The starting design is an antibody Fv directed at AP complex subunit sigma from Atherinomorphae. All structures and outcomes here are model predictions, and none has been tested experimentally.

Target: MIKFVLMVNQQGQTRLSRYYESVELSRRAALEADAVRCCLSRKKDQCSFVEFKDFKLVYRQYAALIIVVGVSDGENELSIYELIHNFYSGSFR

Starting design: VH: QVKLVESGGGVVQPGRSLRLSCEASGFDISNKNMHWVRQAPGKGLEWVAVISGDGNVKYYADSVKGRFTISRDNSKNTVFMQMDSLRAEDTAVYYCHRFYAGKRRIEYYWGQGTLVTVSS VL: DIQMTQSPSTLSASVGDRVTITCRASQSVHKTLAWYQQKAGKAPKLLIYKADNLHSGVPSRFSGSGSETDFTLTISSLQPDDVATYYCQQYSGIRWTFGQGTKVEIK

This is the structural model for those sequences.
């Protein structure tokens, strides 16, 4: 189950956020900052799945952007990783 | 009692093909990622491939990409690996492997392995 | 790929000794690290997952610690049954990698 999608530049600034579960607006900034910090602590491409609080982050780094997906339960990391790539290719060609 | 049973190993010449099978019993592989891991004689462990539960997503180690194809038949509770263009460096015991460390649970099984020997 | 480097390659100790094996990742894997025990002729056995969680049925003399890049497996009091090769493994992404192994022997 997808909880949110973030698009972040290489400086850690959020360019887009989309929430599929209810999260209070006052808490979104802190959540996004924490998720971004977690993903930027790793080098590119080979480290794509991270446990984060009570859910998982699946992310891919591209030249200008990092796309981060927060997911809940389920064994779906591989499918989400491919979905990110298909989304990026379709949106930024 | 969970079992993963590999088969299809043997001795072949370089450039030939083999097909490995892994039959699971005691658990259902449907909707579960399944892996192949190999171990050359006297050497360490090397991850080889993964296939997603529905079979739609596959990834390979660089050393085998383009030569090996992982597949599955969930109705037979079986994972396969087609190994083409075999090389001497592919000589190893091949393990079928389940590993998933989720939020609240871990699921972990190894098969006994099947030996593949590639020699002239 | 993330390289996993174990130290030492071979370790010889007496029964009852505290044994420490280290594993270093070439980049952060957070806590997505497992330790395995492998005895000759057998498949690996899971000891530790998520860096410090003891797998069910593993003796309490085994423990793990660390995060990010530096990890340790400790055997608090070495037993004869602990003679084996030990591997660390990162599973933080699609491509898994294993350490090269540490062989533990009794003096």
């Amino acid at each position: 189950m997808i909880k949110f999608v973030l698009m972040v530049n290489q400086q850690g600034q959020t360019r887009l956020s989309r929430y599929y579960e209810s999260v209070e607006l006052s808490r979104r900034a802190a959540l996004e900052a924490d998720a971004v910090r977690c993903c930027l602590s790793r080098k590119k491409d080979q480290c794509s799945f991270v446990e984060f609080k009570d859910f998982k982050l699946v992310y891919r780094q591209y030249a200008a952007l990092i796309i981060v997906v927060g997911v809940s339960d389920g064994e779906n990391e591989l499918s989400i990783y491919e979905l990110i790539h298909n989304f990026y290719s379709g949106s930024f060609r | 009692q969970v079992k993963l049973v590999e088969s299809g190993g043997g001795v072949v010449q370089p450039g030939r093909s083999l097909r490995l099978s892994c039959e699971a019993s005691g658990f259902d592989i449907s909707n579960k990622n399944m892996h192949w891991v190999r171990q050359a004689p006297g050497k360490g462990l090397e991850w080889v491939a993964v296939i997603s539960g529905d079979g739609n997503v596959k990834y390979y180690a660089d050393s085998v990409k383009g030569r090996f194809t992982i597949s599955r038949d969930n109705s037979k509770n079986t994972v396969f690996m087609q190994m083409d263009s075999l090389r001497a460096e592919d000589t190893a015991v091949y393990y079928c492997h389940r590993f998933y460390a989720g939020k609240r649970r871990i699921e972990y099984y190894w098969g006994q392995g099947t030996l593949v020997t590639v020699s002239s | 790929d993330i390289q996993m480097t174990q130290s030492p390659s071979t370790l010889s100790a007496s029964v009852g000794d505290r044994v420490t094996i280290t594993c270093r990742a070439s980049q952060s894997v957070h806590k997505t690290l497992a330790w395995y025990q492998q005895k000759a002729g057998k498949a690996p056995k899971l000891l530790i997952y998520k860096a410090d969680n003891l797998h069910s049925g593993v003796p309490s003399r085994f423990s793990g610690s660390g995060s990010e890049t530096d990890f340790t497996l400790t055997i608090s009091s070495l037993q004869p049954d602990d003679v084996a090769t030990y591997y660390c493994q990162q599973y933080s992404g699609i491509r898994w990698t294993f350490g090269q192994g540490t062989k533990v022997e009794i003096k």

Numbering runs sequentially along each chain. Binder residues are marked VH or VL, and unmarked residues belong to the target.

VH sits against acidic Glu75 and a helix bearing Glu77, Leu78, Tyr81 and Glu82. VL lies along Cys47 to Glu51, where its CDR-L3 loop pairs backbone to backbone with the strand residue Phe49. Each mutant is built on the best design so far, called the baseline.

## Mutant 1: VH 101 and 103, VL 94

The replacements are VH alanine 101 to serine, VH lysine 103 to valine and VL isoleucine 94 to valine. The alanine grazes Glu51, the lysine grazes Asp54 and Asp73, and the isoleucine rests against Phe49, Leu78 and Tyr81.

Think of this set as a predicted upgrade to binding; it becomes the baseline. VH Val103 fits against Glu51, Asp54, Phe55 and Asp73, the VH Ser101 backbone hydrogen-bonds to Lys56, and VL Val94 adds Cys47. Closer seating of CDR-H3 may outweigh the hydrogen bonds that VH Tyr100 loses.

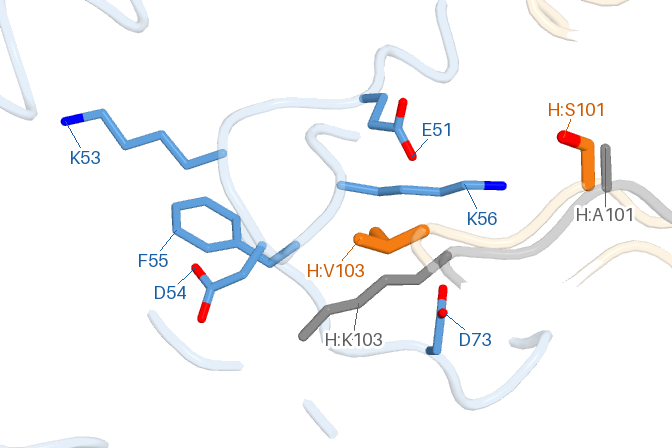
VH lysine 103 to valine and alanine 101 to serine near Asp54, Lys56 and Asp73, with old side chains gray, new ones orange and target residues blue. Only one of the repeated predictions is pictured each time, with dashes for its possible hydrogen bonds; the text follows the consensus of the predictions, so the two can differ.

## Mutant 2: VH 31 and 52, VL 93

Here we change VH asparagine 31 to methionine, VH serine 52 to tyrosine and VL glycine 93 to aspartate. The serine contacts Leu78, while the asparagine skims Glu75 and the glycine skims Cys47 to Phe49.

Predicted affinity falls sharply from the baseline. No reliable bound arrangement emerges, so contacts cannot explain the loss.

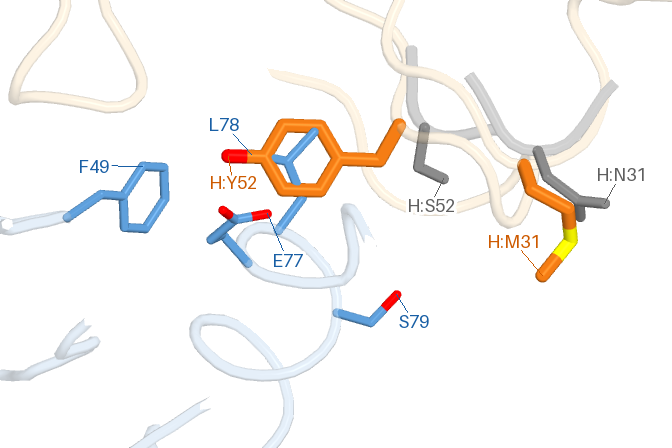
VH serine 52 to tyrosine and asparagine 31 to methionine, overlaid on the baseline pose near Glu77 and Leu78.

## Mutant 3: VH 100, VL 50 and 92

This mutant takes VH tyrosine 100 to histidine, VL lysine 50 to arginine and VL serine 92 to glutamine. The tyrosine lies against Glu75 and Glu77, the lysine pairs with Glu51, and the serine bonds to Arg42 and Phe49.

Set against the baseline, its modelled binding is inferior. The polar links survive, but packing against Glu77 and Glu51 is lost, suggesting that fit matters alongside bonding.

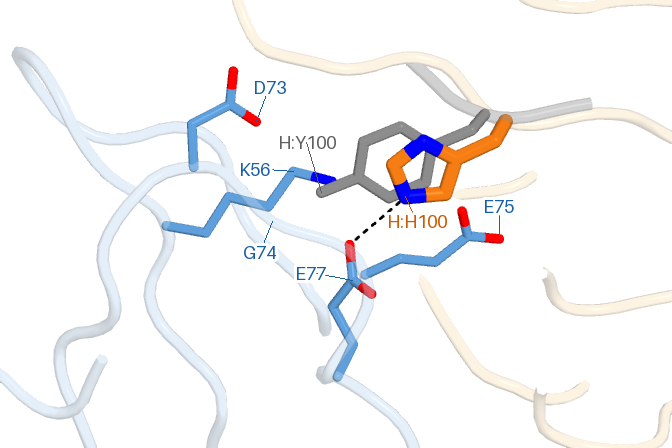
VH tyrosine 100 to histidine beside Glu75 and Glu77.

## Mutant 4: VH 31, VL 52 and 92

The replacements are VH asparagine 31 to glycine, VL aspartate 52 to serine and VL serine 92 to glycine. The asparagine grazes Glu75, the aspartate has no stable contact, and the serine bonds to Arg42 and Phe49.

The predicted effect on target engagement is an improvement, and all three are carried forward. VL Gly92 gives up Arg42 but pairs with the backbones of both Ser48 and Phe49, perhaps because glycine allows a closer approach. Elsewhere, VH Arg105 gains a salt bridge to Glu75 and VL His30 bonds to target Tyr59.

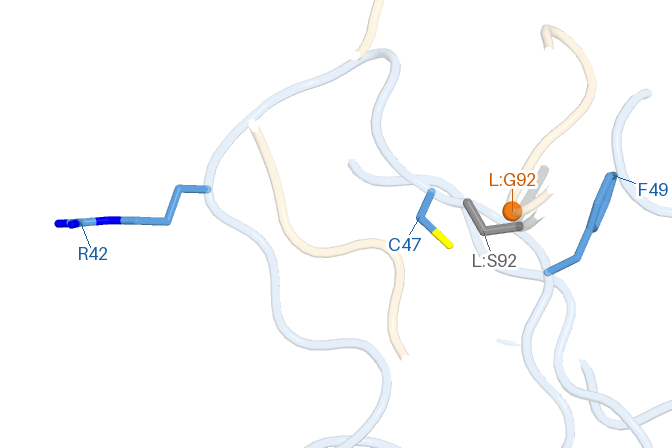
VL serine 92 to glycine near Arg42 and Phe49.

## Mutant 5: VH 101 and 103, VL 30

We change VH serine 101 to aspartate, VH valine 103 to tyrosine and VL histidine 30 to tryptophan. The serine bonds to Lys56, and the valine contacts Glu51, Asp54 and Phe55. The histidine meets Cys38, Cys47, Val50 and Tyr59.

Think of this combination as a predicted downgrade. VL Trp30 lacks the histidine's hydrogen bonds to Cys38 and Tyr59. VH Asp101 keeps its backbone bond but brings negative charge toward an acidic patch. Either could outweigh the new bond from VH Tyr103 to Lys53.

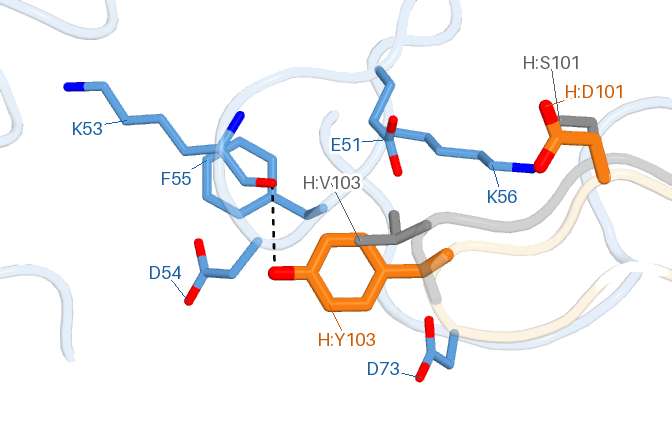
VH valine 103 to tyrosine and serine 101 to aspartate near Lys53, Asp54 and Lys56.

## Mutant 6: VH 108, VL 32 and 55

This set is VH tyrosine 108 to serine, VL threonine 32 to glutamate and VL histidine 55 to tyrosine. Only the threonine reaches the target, brushing Cys47 and Phe49.

Computed affinity increases, making this the new baseline. VL Glu32 lies against Val50 and hydrogen-bonds to the Glu51 backbone. Its longer reach is a plausible cause, although the two noncontacting replacements may contribute.

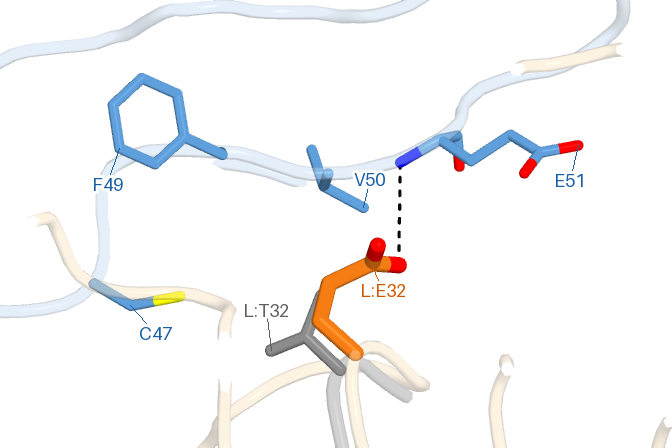
VL threonine 32 to glutamate beside Val50 and Glu51.

## Mutant 7: VH 32, 98 and 100

All replacements are in VH: lysine 32 to threonine, arginine 98 to proline and tyrosine 100 to asparagine. The lysine grazes Glu75, the arginine forms a salt bridge with it, and the tyrosine covers Glu75 and Glu77.

Compared with the baseline, predicted binding is inferior. The salt bridge disappears and VH Asn100 scarcely reaches Glu77. New bonds from VH Asn33 apparently cannot compensate.

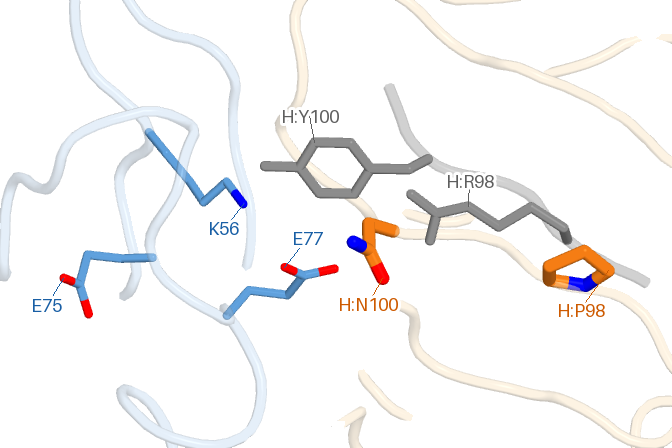
VH tyrosine 100 to asparagine and arginine 98 to proline near Glu75 and Glu77.

## Mutant 8: VL 28, 30 and 50

In VL we change serine 28 to valine, histidine 30 to isoleucine and lysine 50 to arginine. The serine skims Asp45 and Cys47, the histidine contacts Cys38, Val50 and Tyr59, and the lysine pairs with Glu51.

The modelled effect is reduced engagement. VL Val28 gains Ser41 and Arg42, and VL Arg50 keeps the salt bridge, but VL Ile30 cannot hydrogen-bond to Tyr59. That loss, or repulsion between VL Glu32 and Glu51, may be responsible.

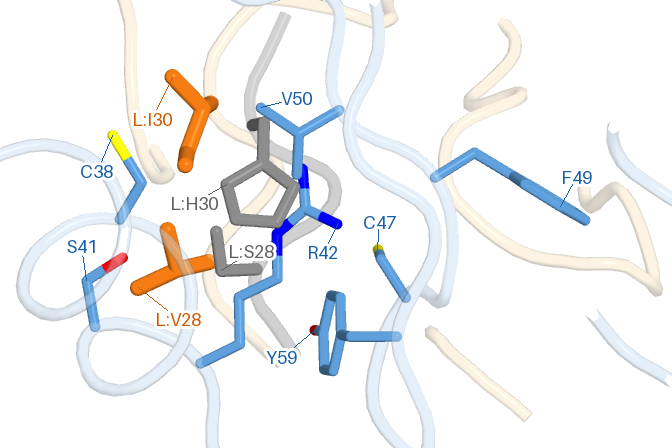
VL histidine 30 to isoleucine and serine 28 to valine near Cys38, Arg42 and Tyr59.

## Mutant 9: VL 50, 93 and 94

The VL replacements are lysine 50 to threonine, glycine 93 to aspartate and valine 94 to proline. The lysine pairs with Glu51, the glycine skims Gln46 to Phe49, and the valine meets Phe49 and Tyr81.

Think of these as a large predicted downgrade. VL Pro94 retains hydrophobic contact and VL Asp93 adds little, while the Glu51 salt bridge goes and VL Ile2 leaves Gln46 and Cys47. The grip of VL probably loosens at both ends.

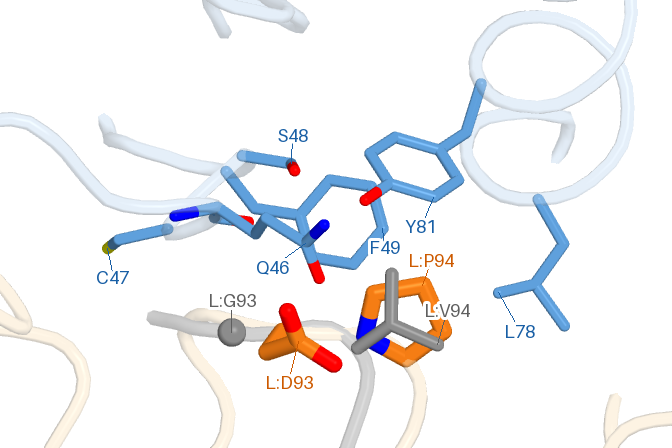
VL valine 94 to proline and glycine 93 to aspartate near Cys47, Phe49 and Tyr81.

## Mutant 10: VH 59 and 104, VL 91

We take VH tyrosine 59 to phenylalanine, VH arginine 104 to isoleucine and VL tyrosine 91 to arginine. VH Tyr59 lies on the helix and bonds to Glu82. VH Arg104 grazes Asp54 and Asp73, and VL Tyr91 grazes Phe49.

Predicted affinity decreases greatly. VH Phe59 keeps the packing but lacks the bonding hydroxyl. VL Arg91 pairs with Glu77 yet approaches positive Lys56, and VH Tyr100 loses Glu77. The new salt bridge seems a poor trade.

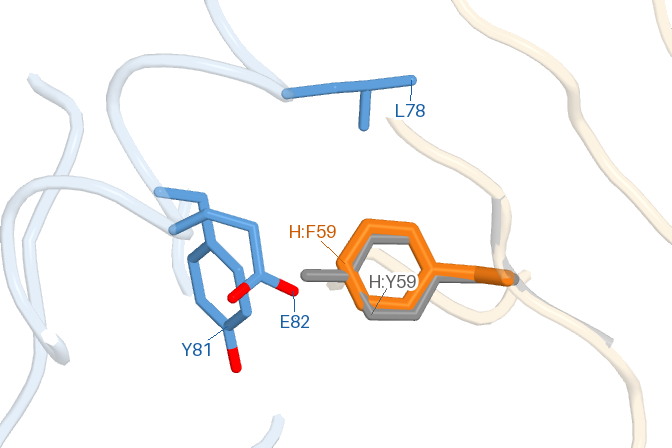
VH tyrosine 59 to phenylalanine against Leu78, Tyr81 and Glu82.

## Mutant 11: VH 52, 57 and 105

The VH replacements are serine 52 to glycine, valine 57 to alanine and arginine 105 to histidine. The serine touches Leu78, the valine touches Leu78 and Glu82, and the arginine pairs with Glu75.

Against the baseline, computed binding is inferior. The smaller residues cover less of the helix and VH His105 makes no lasting contact, so both packing and charge pairing probably suffer.

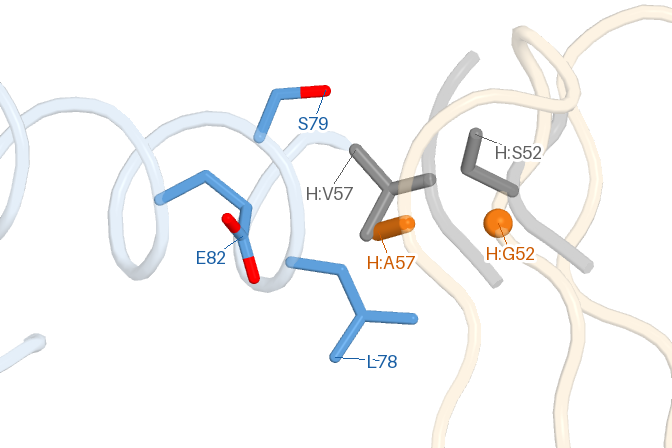
VH valine 57 to alanine and serine 52 to glycine beside Leu78 and Glu82.

## Mutant 12: VH 52 and 54, VL 92

We change VH serine 52 to threonine, VH aspartate 54 to glutamine and VL glycine 92 to histidine. The serine touches Leu78, the aspartate grazes Ser79, and the glycine pairs with Ser48 and Phe49.

The predicted effect is greatly reduced engagement. VL His92 contacts Ser48 but loses backbone pairing with it. VH Thr52 keeps Leu78, whereas VH Val57 loses it and VL Ile2 disengages. Added bulk may shift the whole Fv.

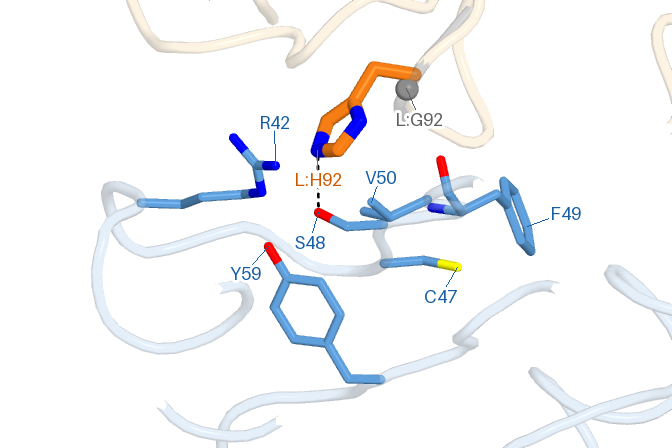
VL glycine 92 to histidine near Ser48 and Phe49.

## Mutant 13: VH 31 and 101, VL 92

This mutant restores three starting residues: VH glycine 31 to asparagine, VH serine 101 to alanine and VL glycine 92 to serine. The outgoing residues respectively graze Glu75, bond to Lys56, and pair with Ser48 and Phe49.

Think of the reversal as a predicted downgrade. VH Ala101 keeps the Lys56 backbone bond, so that bond does not require serine. VL Ser92 trades Ser48 for Arg42, and VL Ile2 loses its packing, which may explain the decline.

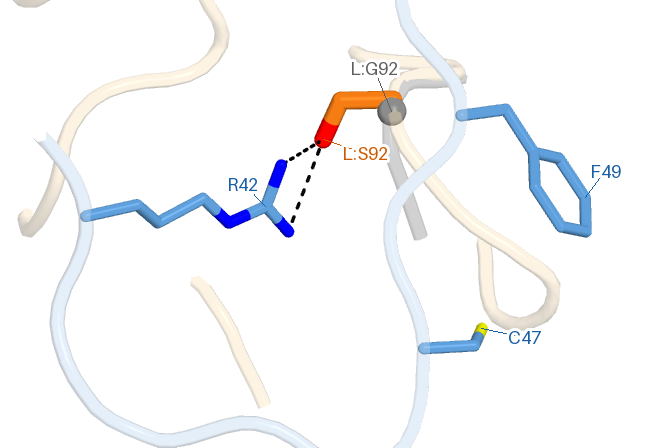
VL glycine 92 to serine near Arg42 and Phe49.

## Mutant 14: VH 101, VL 30 and 92

The replacements are VH serine 101 to valine, VL histidine 30 to serine and VL glycine 92 to arginine. The old residues hydrogen-bond to Lys56, Tyr59 and the Ser48–Phe49 backbone, respectively.

Expected affinity drops steeply from the baseline. VH Val101 keeps its bond, but VL Ser30 only brushes Val50. VL Arg92 makes new hydrogen bonds while crowding Arg42, so repulsion and lost packing are likely costs.

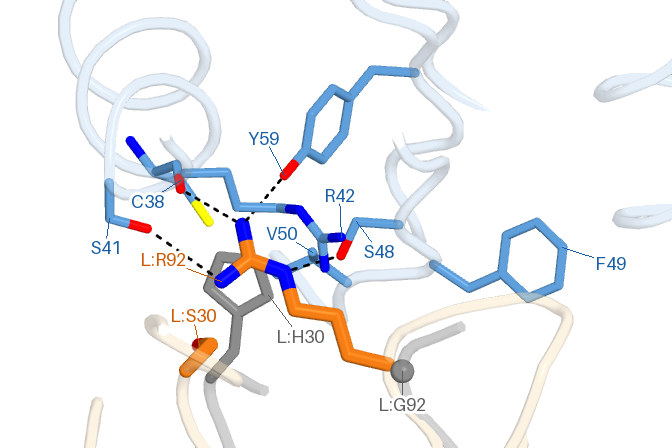
VL glycine 92 to arginine and histidine 30 to serine near Arg42, Val50 and Tyr59.

## Mutant 15: VH 102, VL 28 and 92

We change VH glycine 102 to leucine, VL serine 28 to aspartate and VL glycine 92 to serine. VH Gly102 skims Glu51 and Lys56, VL Ser28 skims Asp45 and Cys47, and VL Gly92 pairs with Ser48 and Phe49.

Set against the baseline, modelled binding is far inferior. VL Ser92 keeps both backbone partners this time, and VL Asp28 bonds to Ser41 and Arg42. VH Leu102 presses on Glu51 and Lys56, possibly displacing VH Ser101, which loses its bond. The contacts only partly explain so large a drop.

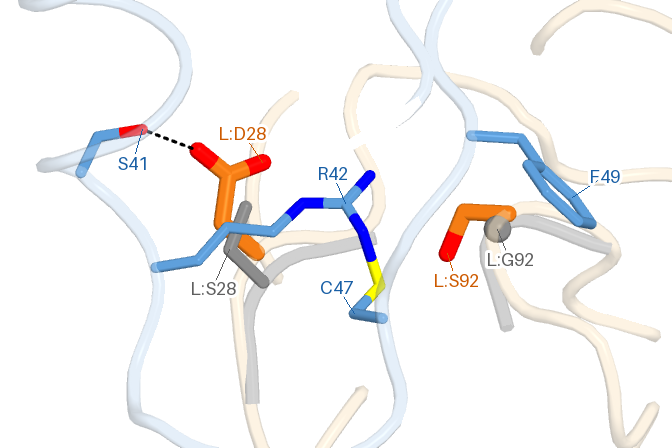
VL glycine 92 to serine and serine 28 to aspartate near Ser41, Arg42 and Phe49.

## The resulting design and the target's preferences

The best design is mutant 6, which also carries the replacements of mutants 1 and 4. It is predicted to bind far better than the start, with moderate confidence in the interface.

Final design: VH: QVKLVESGGGVVQPGRSLRLSCEASGFDISGKNMHWVRQAPGKGLEWVAVISGDGNVKYYADSVKGRFTISRDNSKNTVFMQMDSLRAEDTAVYYCHRFYSGVRRIESYWGQGTLVTVSS VL: DIQMTQSPSTLSASVGDRVTITCRASQSVHKELAWYQQKAGKAPKLLIYKASNLYSGVPSRFSGSGSETDFTLTISSLQPDDVATYYCQQYGGVRWTFGQGTKVEIK

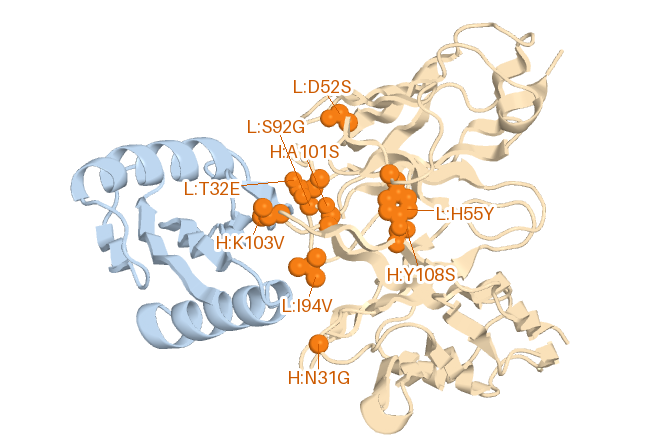
The final complex, with the target pale blue, the binder pale orange and side chains that differ from the start as orange spheres.

On the VH side, the predictions favor arginines at 98 and 105 facing Glu75, and tyrosines at 59 and 100 that combine packing with hydrogen bonds to Glu82 and Glu77. Modest side chains at VH 50, 52 and 57 cover Leu78, and a compact hydrophobic residue at VH 103 fits beside Phe55.

On the VL side, they favor glycine at 92 for backbone pairing, histidine at 30 for target Tyr59, and a small hydrophobic residue at 94 for Phe49 and Tyr81. Glutamate at VL 32 reaches the Glu51 backbone, while lysine at VL 50 pairs with its charge.

They disfavor adding side chains at VL 92, VL 93 or VH 102, trimming the helix contacts, removing salt bridges and bringing like charges together. Because the replacements come in groups, each single-position preference remains an inference.